The starting design was a nanobody of 125 residues set against a helix-hairpin-helix domain-containing protein from Microbacteriaceae. All structures were computed, and each mutation was judged by how a model scored the interface, with nothing measured in the laboratory. Numbering is sequential along each chain and follows no antibody scheme.

Target sequence: MLADDPPAPEPVADPIDVNTASRAQLRRLLRVDRKAADALLTERTRRGGFASLDDFARAAGLQPHELARLRREAVCSPRPRAPRRFGRRVDL

Starting nanobody: DVQLVESGGGLVQPGGSLRLSCAASGRTFSTRAMGWFRQAPGKAREFVVAIRGIVPFSDAVSLEGRFTISRDNAKNTVYLQINSLRPEDTAVYYCASLKGVSFGSSVTEENVDYWGQGTLVTVSS

Folding the sequences together gives this model.
């Protein structure tokens, strides 16, 4: 059985979850100041969480050349109605 | 193509507030970074503030929370709220669409691909 997925960028050891990230984590992830991180926190609350990393990227206005780093450094857990840290599927 | 039309400039008293609007036309407004520059008499045009998606940002010359950018994608409009106006805020204010901006980098005129015509703000003493 061949794996259909392309090789992913090498992930960091402890990626930032955009749906649970603190202000400080968002500042580090995007290299933005406190106001910018607060705007994202407010928007996260308004929409009940981001639906995906792509949804987060659109909200932050990220350009295509910024997406590889985002995918390496961040994840997006399921939206809060049933937020679980294991929200990503366990591959067994 | 993007066309940008500023409005809302005028004469205001020190300590007052003013809201500038920038109406954009064109199909790509919602995906573009947008910003405000200003040019005081006898000075170079300088970056004030920008927004990418819903995230506002400015470089180290930020004016300490007195300048707030926002956008309404349904109306294709960018706003600049200016509070606690001072005489040194007197300038022509320009709306701009931006390309190639990154968070944490300085924004300069090299990032601008479309300029508005400008709107004059005069703060009298």
């Amino acid at each position: 059985m061949l794996a259909d997925d392309p090789p992913a960028p090498e992930p960091v050891a402890d990626p930032i979850d955009v749906n649970t990230a603190s202000r400080a984590q968002l500042r580090r992830l995007l290299r933005v100041d406190r106001k910018a991180a607060d705007a994202l926190l407010t928007e996260r609350t308004r929409r009940g969480g981001f639906a995906s990393l792509d949804d987060f990227a659109r909200a932050a206005g990220l350009q295509p050349h910024e997406l590889a780093r985002l995918r390496r450094e961040a994840v997006c857990s399921p939206r809060p109605r049933a937020p679980r840290r294991f929200g990503r599927r366990v591959d067994l | 193509d993007v066309q940008l039309v500023e409005s809302g400039g005028g004469l205001v008293q020190p300590g007052g507030s003013l809201r500038l609007s920038c109406a954009a036309s064109g199909r790509t407004f919602s995906t573009r970074a947008m910003g405000w520059f200003r040019q005081a008499p006898g000075k170079a045009r300088e970056f004030v503030v920008a927004i990418r998606g819903i995230v506002p940002f400015s470089d180290a010359v930020s004016l300490e929370g007195r300048f707030t950018i926002s956008r309404d994608n349904a109306k294709n409009t960018v706003y600049l709220q200016i509070n606690s106006l001072r005489p040194e805020d007197t300038a022509v204010y320009y709306c701009a669409s931006l390309k190639g901006v990154s968070f944490g980098s300085s924004v300069t005129e090299e990032n601008v691909d479309y300029w508005g015509q400008g709107t004059l703000v005069t703060v009298s003493s």

The nanobody sat on the target through two loops. In CDR2, I54, V55 and P56 covered a largely nonpolar helical surface formed by the target's A36, A39, L40, A59 and A60, while R52 reached the target's E66. In CDR3, F103 rested on the target's L30, V32 and L62. Every mutant was built from the best design so far, called the parent, and compared with it.

The first mutation was V to F at position 55, where the valine lay against the target's A36, L40 and A60. The mutant was predicted to bind much more weakly, and the model could not place it with confidence. An aromatic ring was probably too bulky for a site so close to the target's helices.

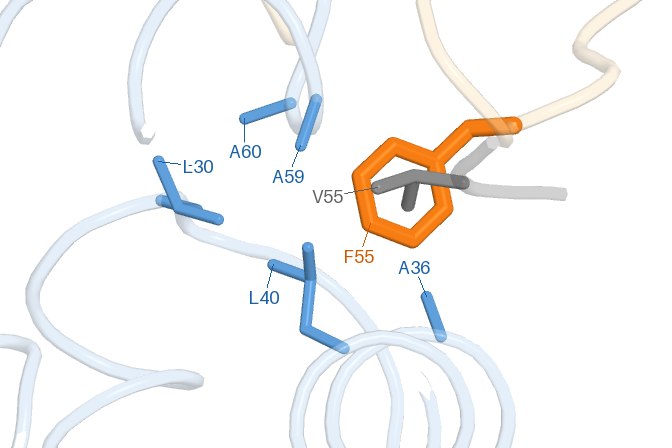
V to F at position 55 beside the target's A36, L40 and A60, with the old side chain gray, the new one orange and target residues blue. Here and below, any dashes link polar atoms that lie close in one sampled model; the text follows the consensus of the predictions, so the two can differ.

The second mutant combined I to A at position 54, P to V at 56, S to L at 102 and F to L at 103. I54 had touched the target's A39, L40, E43 and A59, P56 its A39, and F103 the nonpolar patch around its V32, while S102 had no lasting partner. Computed binding fell steeply, leaving no reliable pose. Shrinking hydrophobic side chains in both loops may have removed too much buried surface.

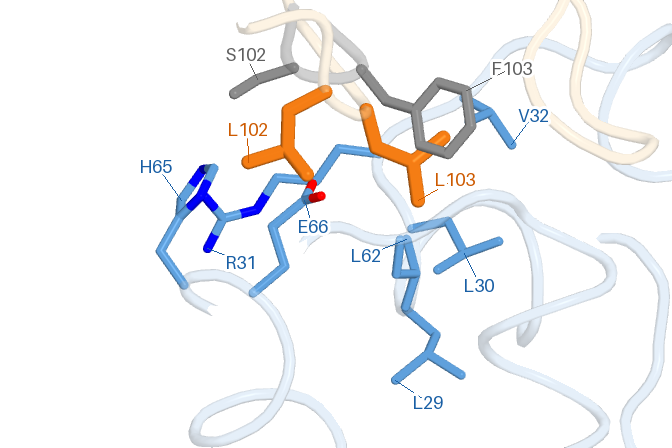
F to L at 103 and S to L at 102, overlaid on the parent's pose near the target's L30, V32, L62 and H65.

Next came T to L at position 31 in CDR1, R to I at 52, S to G at 102 and G to E at 104. T31 only grazed the target's Q63 and S102 was free, but R52 held the target's E66 by a salt bridge and G61 by a hydrogen bond, and G104 paired backbones with the target's R31. This mutant was far inferior by the score, and its placement was uncertain. Isoleucine can make neither of the arginine's polar bonds, which is one plausible cause.

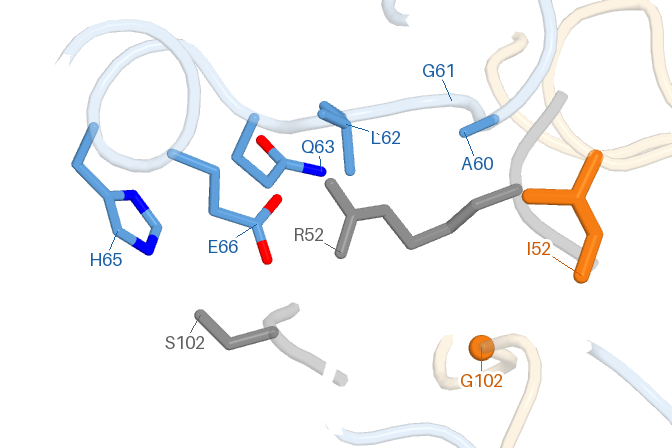
R to I at 52 and S to G at 102, with the target's G61, Q63, H65 and E66.

The fourth mutant carried G to A at position 53, V to I at 55 and S to E at 102. G53 skimmed the target from R58 to G61, V55 filled the space by the target's L40, and S102 made no steady contact. The model judged it much less likely to bind and found no convincing pose. Even a methyl group at 53 might crowd the target, although that mutation was not tested alone.

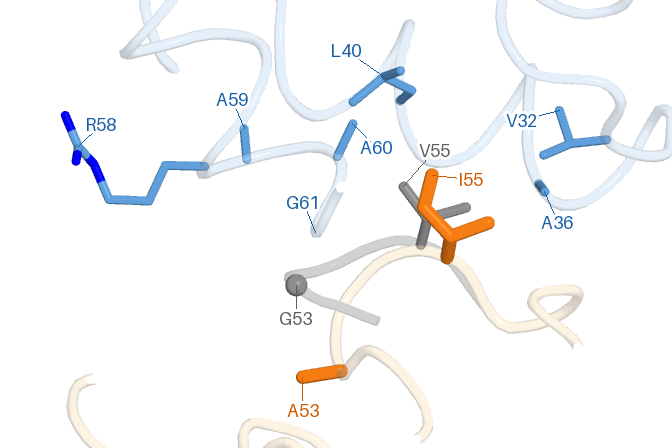
V to I at 55 and G to A at 53, near the target's A36, L40 and R58 to G61.

G to L at position 53 was then joined by I to V at 54, P to V at 56 and F to L at 103. These replaced the glycine beside the target's A59, the isoleucine and proline on its A39, and the ring on its V32 and L62. Predicted binding was far weaker, with no dependable arrangement of the chains. Added bulk at 53 and lost packing elsewhere could both have contributed.

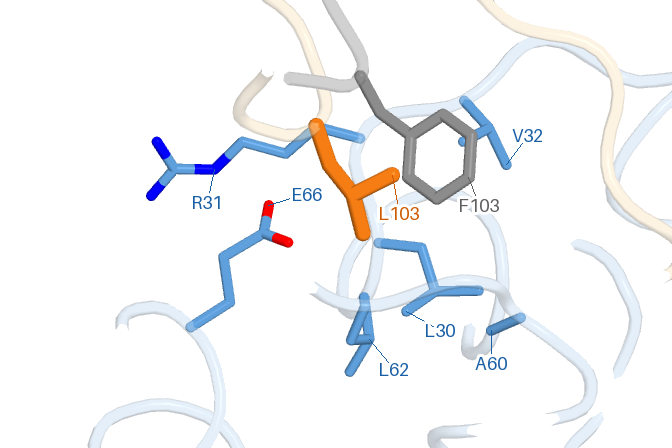
F to L at 103 among the target's L30, V32 and L62.

Another mutant took R to H at position 52, G to M at 53, S to T at 102 and F to V at 103. Of the old residues, R52 reached the target's E66 and F103 its hydrophobic patch, while G53 and S102 touched little. Computed binding dropped sharply and the pose was unresolved. Histidine is shorter than arginine and mostly neutral, and valine covers far less than phenylalanine, so both loops may have lost their hold.

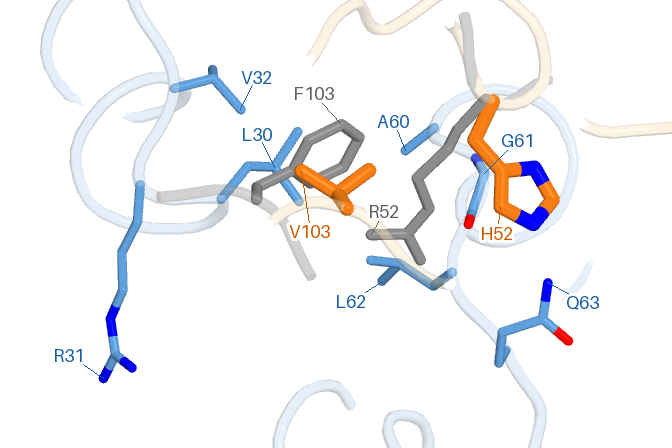
R to H at 52 and F to V at 103, with the target's L30, V32, G61 and L62.

The seventh mutant had R to K at position 52, I to V at 54, V to L at 55 and T to S at 108. The first three sites faced the target's G61 and E66, its A39 to E43 helix, and its A36, L40 and A60, respectively, whereas T108 had no regular partner. It was predicted to bind more tightly and became the parent. K52 kept the salt bridge but lost the hydrogen bond to G61. V54 retained packing on E43 and a backbone bond to the target's A59, and L55 met the same residues as the valine had. The mutations likely succeeded in preserving the chemistry of each site, but the contacts did not explain the gain.

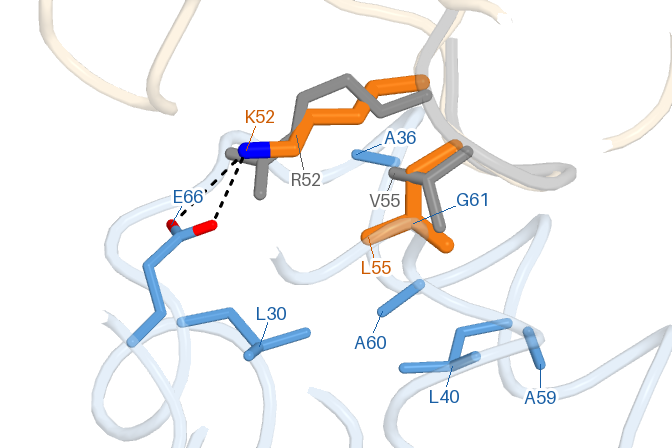
R to K at 52 and V to L at 55, with the target's A36, L40, A60, G61 and E66.

F to V at position 103 was then tried alone. In the new parent this ring lay on the target's V32 and L62. The mutant was far inferior by the score. Valine still touched V32 but no longer L62, suggesting that the site needed a side chain large enough to span the two.

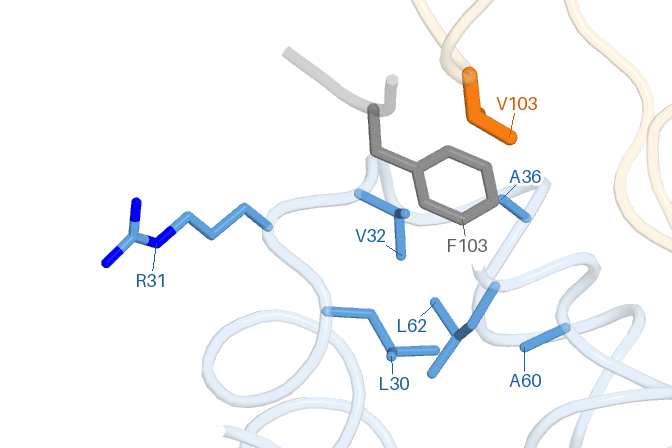
F to V at 103 beside the target's V32 and L62.

The ninth mutant brought together L to V at position 55, P to I at 56 and F to M at 103. L55 had sat on the target's A36, L40 and A60, P56 on its K35 and A36, and F103 on its V32 and L62. Binding was much less likely by the model, which settled on no clear pose. All the replacements were nonpolar, so shape or rigidity presumably mattered more than hydrophobicity alone.

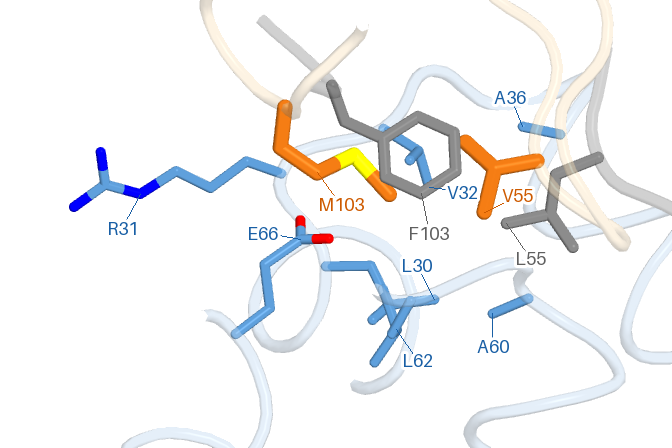
F to M at 103 and L to V at 55, superimposed on the parent's pose by the target's V32, A36, A60 and L62.

A single mutation, F to W at position 103, enlarged the ring that bridged the target's V32 and L62. Computed binding went down a long way. Tryptophan kept V32 and formed a hydrogen bond to the backbone of the target's A60, and the binder's V54 gained packing on the target's A59, but contact with L62 disappeared. Valine had lost the same contact, so a good fit against L62 seemed worth more than these additions.

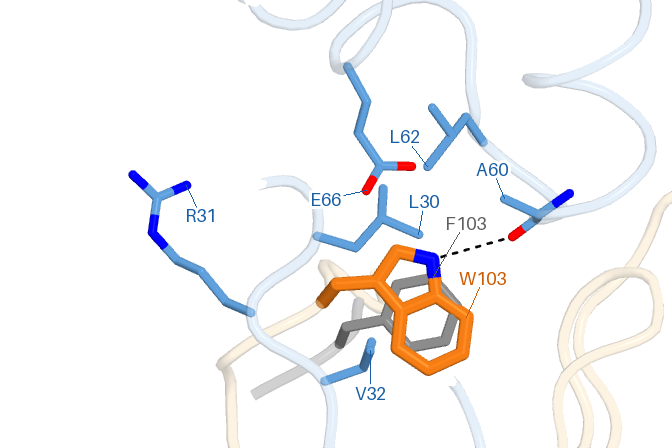
F to W at 103 with the target's V32, A60 and L62.

P to L at position 56 replaced the proline resting on the target's K35 and A36. Predicted binding weakened greatly, and no trustworthy pose emerged. Proline restricts the backbone, so it may have held CDR2 in the shape that presented residues 54 and 55, besides offering a compact surface to the helix.

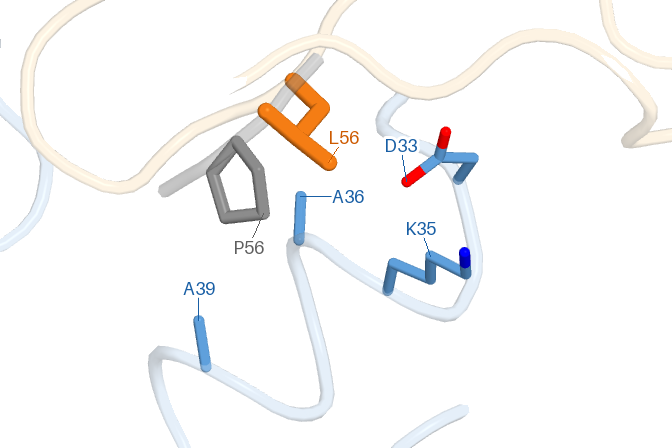
P to L at 56 near the target's K35, A36 and A39.

The twelfth mutant contained G to S at position 53, S to H at 102 and F to R at 103. G53 lay lightly along the target's R58 to G61, S102 now brushed its H65 and E66, and F103 covered its V32 and L62. The score was far inferior and the docking uncertain. Putting a charged group on that nonpolar patch was a likely cost.

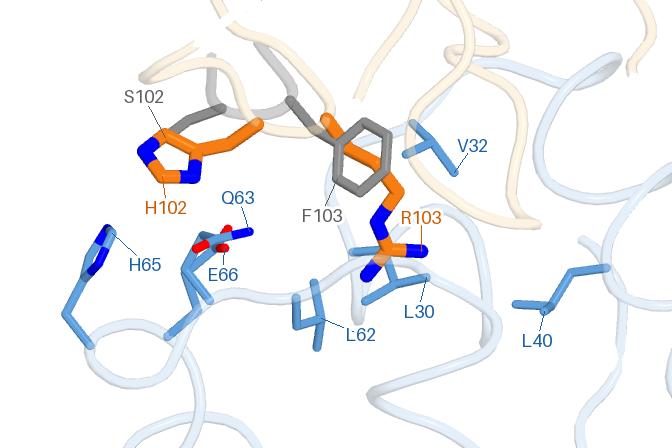
F to R at 103 and S to H at 102, laid over the parent's pose near the target's V32, L62, H65 and E66.

G to A at position 53 returned alongside L to I at 55, P to H at 56 and F to Y at 103. The old CDR2 residues faced the target's R58 to G61 stretch and the helix bearing K35, A36 and L40, while F103 lay on its V32 and L62. The model found this mutant far less likely to bind and could not position it reliably. Loss of the proline may have been enough, given the result with leucine there.

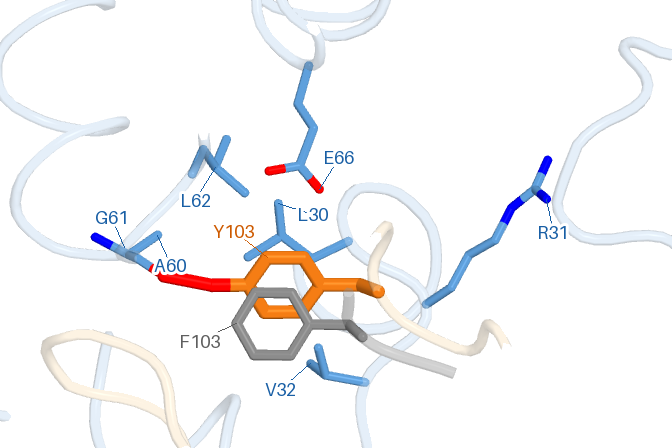
F to Y at 103 among the target's L30, V32, L62 and E66.

V to I at position 54 restored the starting residue where valine touched the target's E43 and shared a backbone hydrogen bond with its A59. Computed binding went up, and this mutant became the parent. Isoleucine made the same contacts, while the binder's K52 gained packing on the target's L62. The extra carbon may have seated the loop more snugly. The result also suggested that valine had not been the source of the earlier gain.

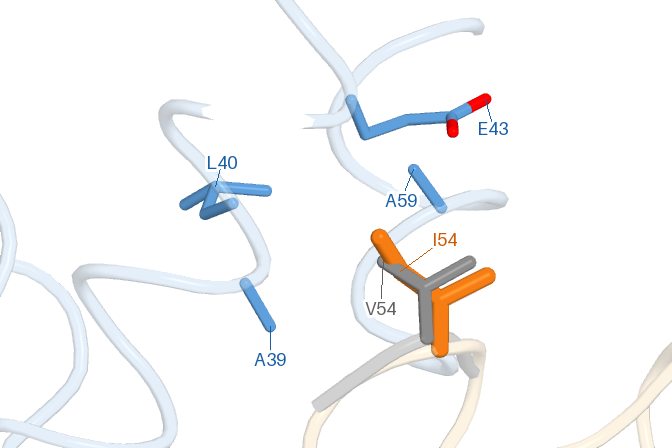
V to I at 54 with the target's A39, L40, E43 and A59.

L to S at position 55 exchanged a side chain that now lay against the target's A36, A39, L40 and A60. The mutant was predicted to bind far more weakly and had no well-defined pose. A small polar residue probably left this hydrophobic surface poorly covered. With the phenylalanine result, this pointed to a need for a medium-sized aliphatic side chain.

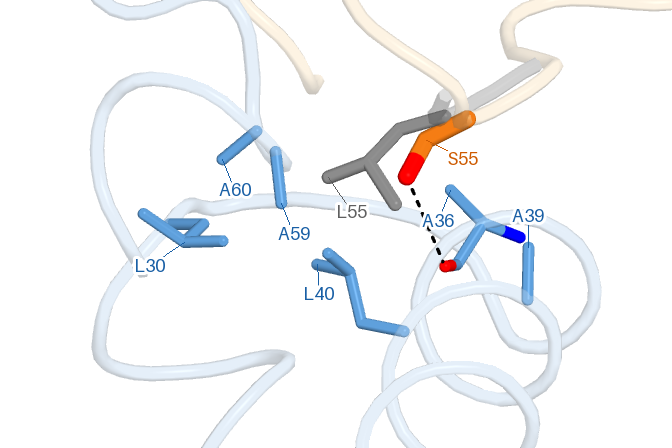
L to S at 55 by the target's A36, A39, L40 and A60.

The sixteenth mutant combined I to V at position 54, S to P at 102, F to Y at 103 and G to M at 104. I54 had touched the target's E43 and A59, and F103 its V32 and L62, while S102 grazed its H65 and E66 and G104 its R31. It was inferior by the score. Y103 kept L62 and traded V32 for the target's L30, R31 and E66, while P102 and M104 made little contact. V54 added the target's L40 and P56 its A39, but K52 lost L62. Undoing the favorable mutation at 54 could explain part of the decline, so tyrosine's own effect remained unclear.

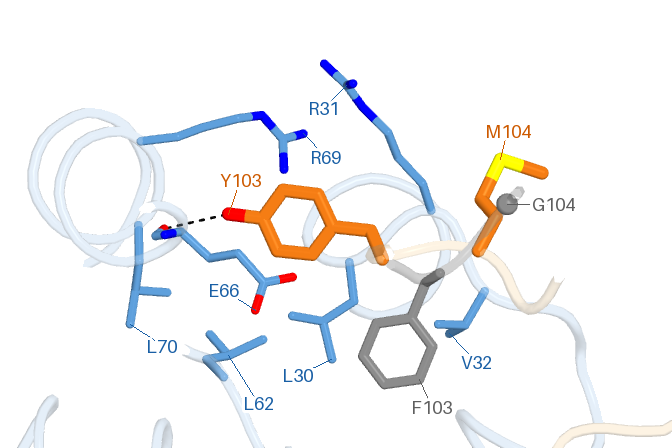
F to Y at 103 and G to M at 104, with the target's L30, R31, V32, L62 and E66.

Next were G to N at position 53, L to V at 55, S to H at 102 and G to E at 104. L55 was packed against the target's A36, A39, L40 and A60, and the other residues only brushed the target, near A59, H65 and R31 respectively. Computed binding fell heavily, with no credible pose. The glycines may have supplied clearance or backbone angles that larger residues could not.

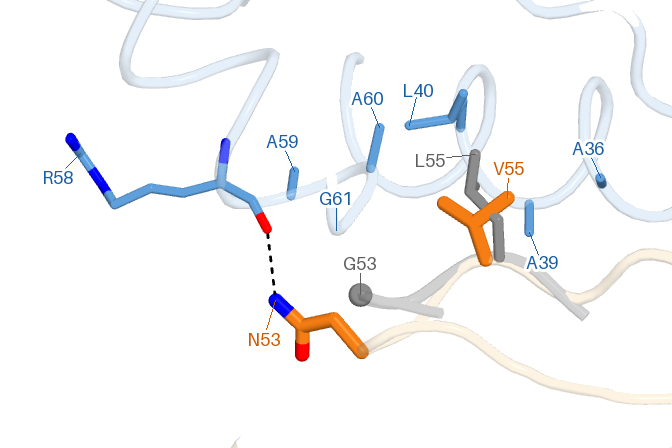
L to V at 55 and G to N at 53, near the target's A36, L40 and R58 to G61.

K to M at position 52 came with L to D at 55, P to A at 56 and F to L at 103. K52 had paired with the target's E66, L55 and P56 had lain on the helix around its A36, and F103 had spanned its V32 and L62. By the model, binding became much less likely and the pose doubtful. Removing the salt bridge and putting a carboxylate on a nonpolar surface were both plausible penalties.

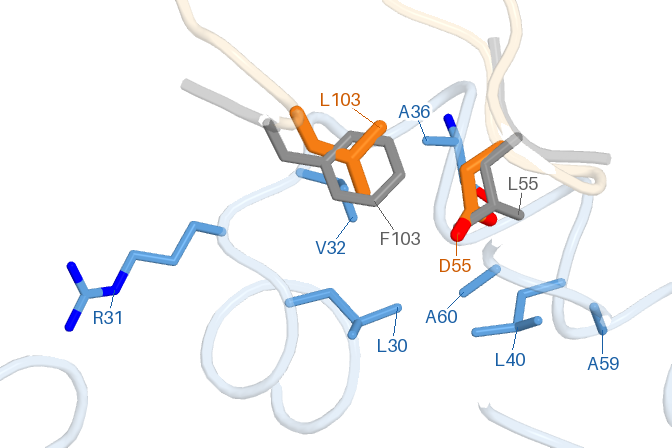
F to L at 103 and L to D at 55, placed on the parent's pose with the target's V32, A36, L40 and A60.

Another mutant carried L to V at position 55, F to I at 57 and S to D at 102. L55 covered the target's A36, A39, L40 and A60, F57 had no consistent contact, and S102 lightly met the target's H65 and E66. It was predicted to bind more tightly and replaced the parent. V55 kept all those partners but A39, which I54 picked up, and I57 stayed off the target. D102 hydrogen-bonded to H65 and packed on H65 and E66, despite sharing the glutamate's charge. F103 gained packing on the target's A60 and a backbone hydrogen bond to E66. The aspartate may have secured CDR3, though its effect was not isolated.

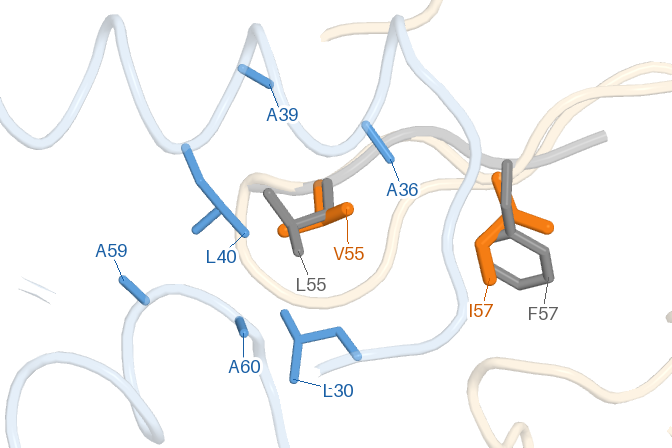
L to V at 55 and F to I at 57, with the target's A36, A39, L40 and A60.

That mutant was the best design overall, far superior to the start by the score and with a confidently predicted interface. Its net mutations were R to K at position 52, F to I at 57, S to D at 102 and T to S at 108.

Final nanobody: DVQLVESGGGLVQPGGSLRLSCAASGRTFSTRAMGWFRQAPGKAREFVVAIKGIVPISDAVSLEGRFTISRDNAKNTVYLQINSLRPEDTAVYYCASLKGVDFGSSVSEENVDYWGQGTLVTVSS

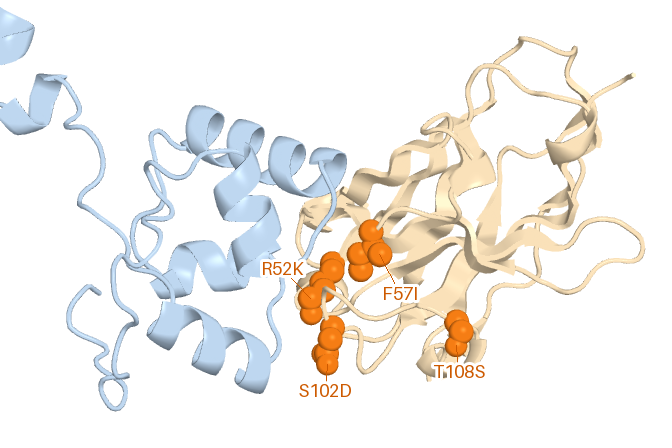
The whole final complex, with the target pale blue, the nanobody pale orange and the side chains that differ from the start as orange spheres.

The predictions favored a close nonpolar fit with polar contacts at its edge. In CDR2, that meant lysine or arginine at 52 for the target's E66, isoleucine at 54 along its A39, L40, E43 and A59, valine or leucine at 55 on its A36, L40 and A60, and proline at 56. In CDR3, it meant phenylalanine at 103 across the target's L30, V32 and L62 and, more tentatively, aspartate at 102 for its H65. Glycine looked safest at 53, and at 104 where the backbone met the target's R31, although neither was changed alone. The mutations the predictions most clearly disfavored were a bulky ring or small polar residue at 55, leucine in place of the proline at 56, and a much smaller or larger side chain at 103.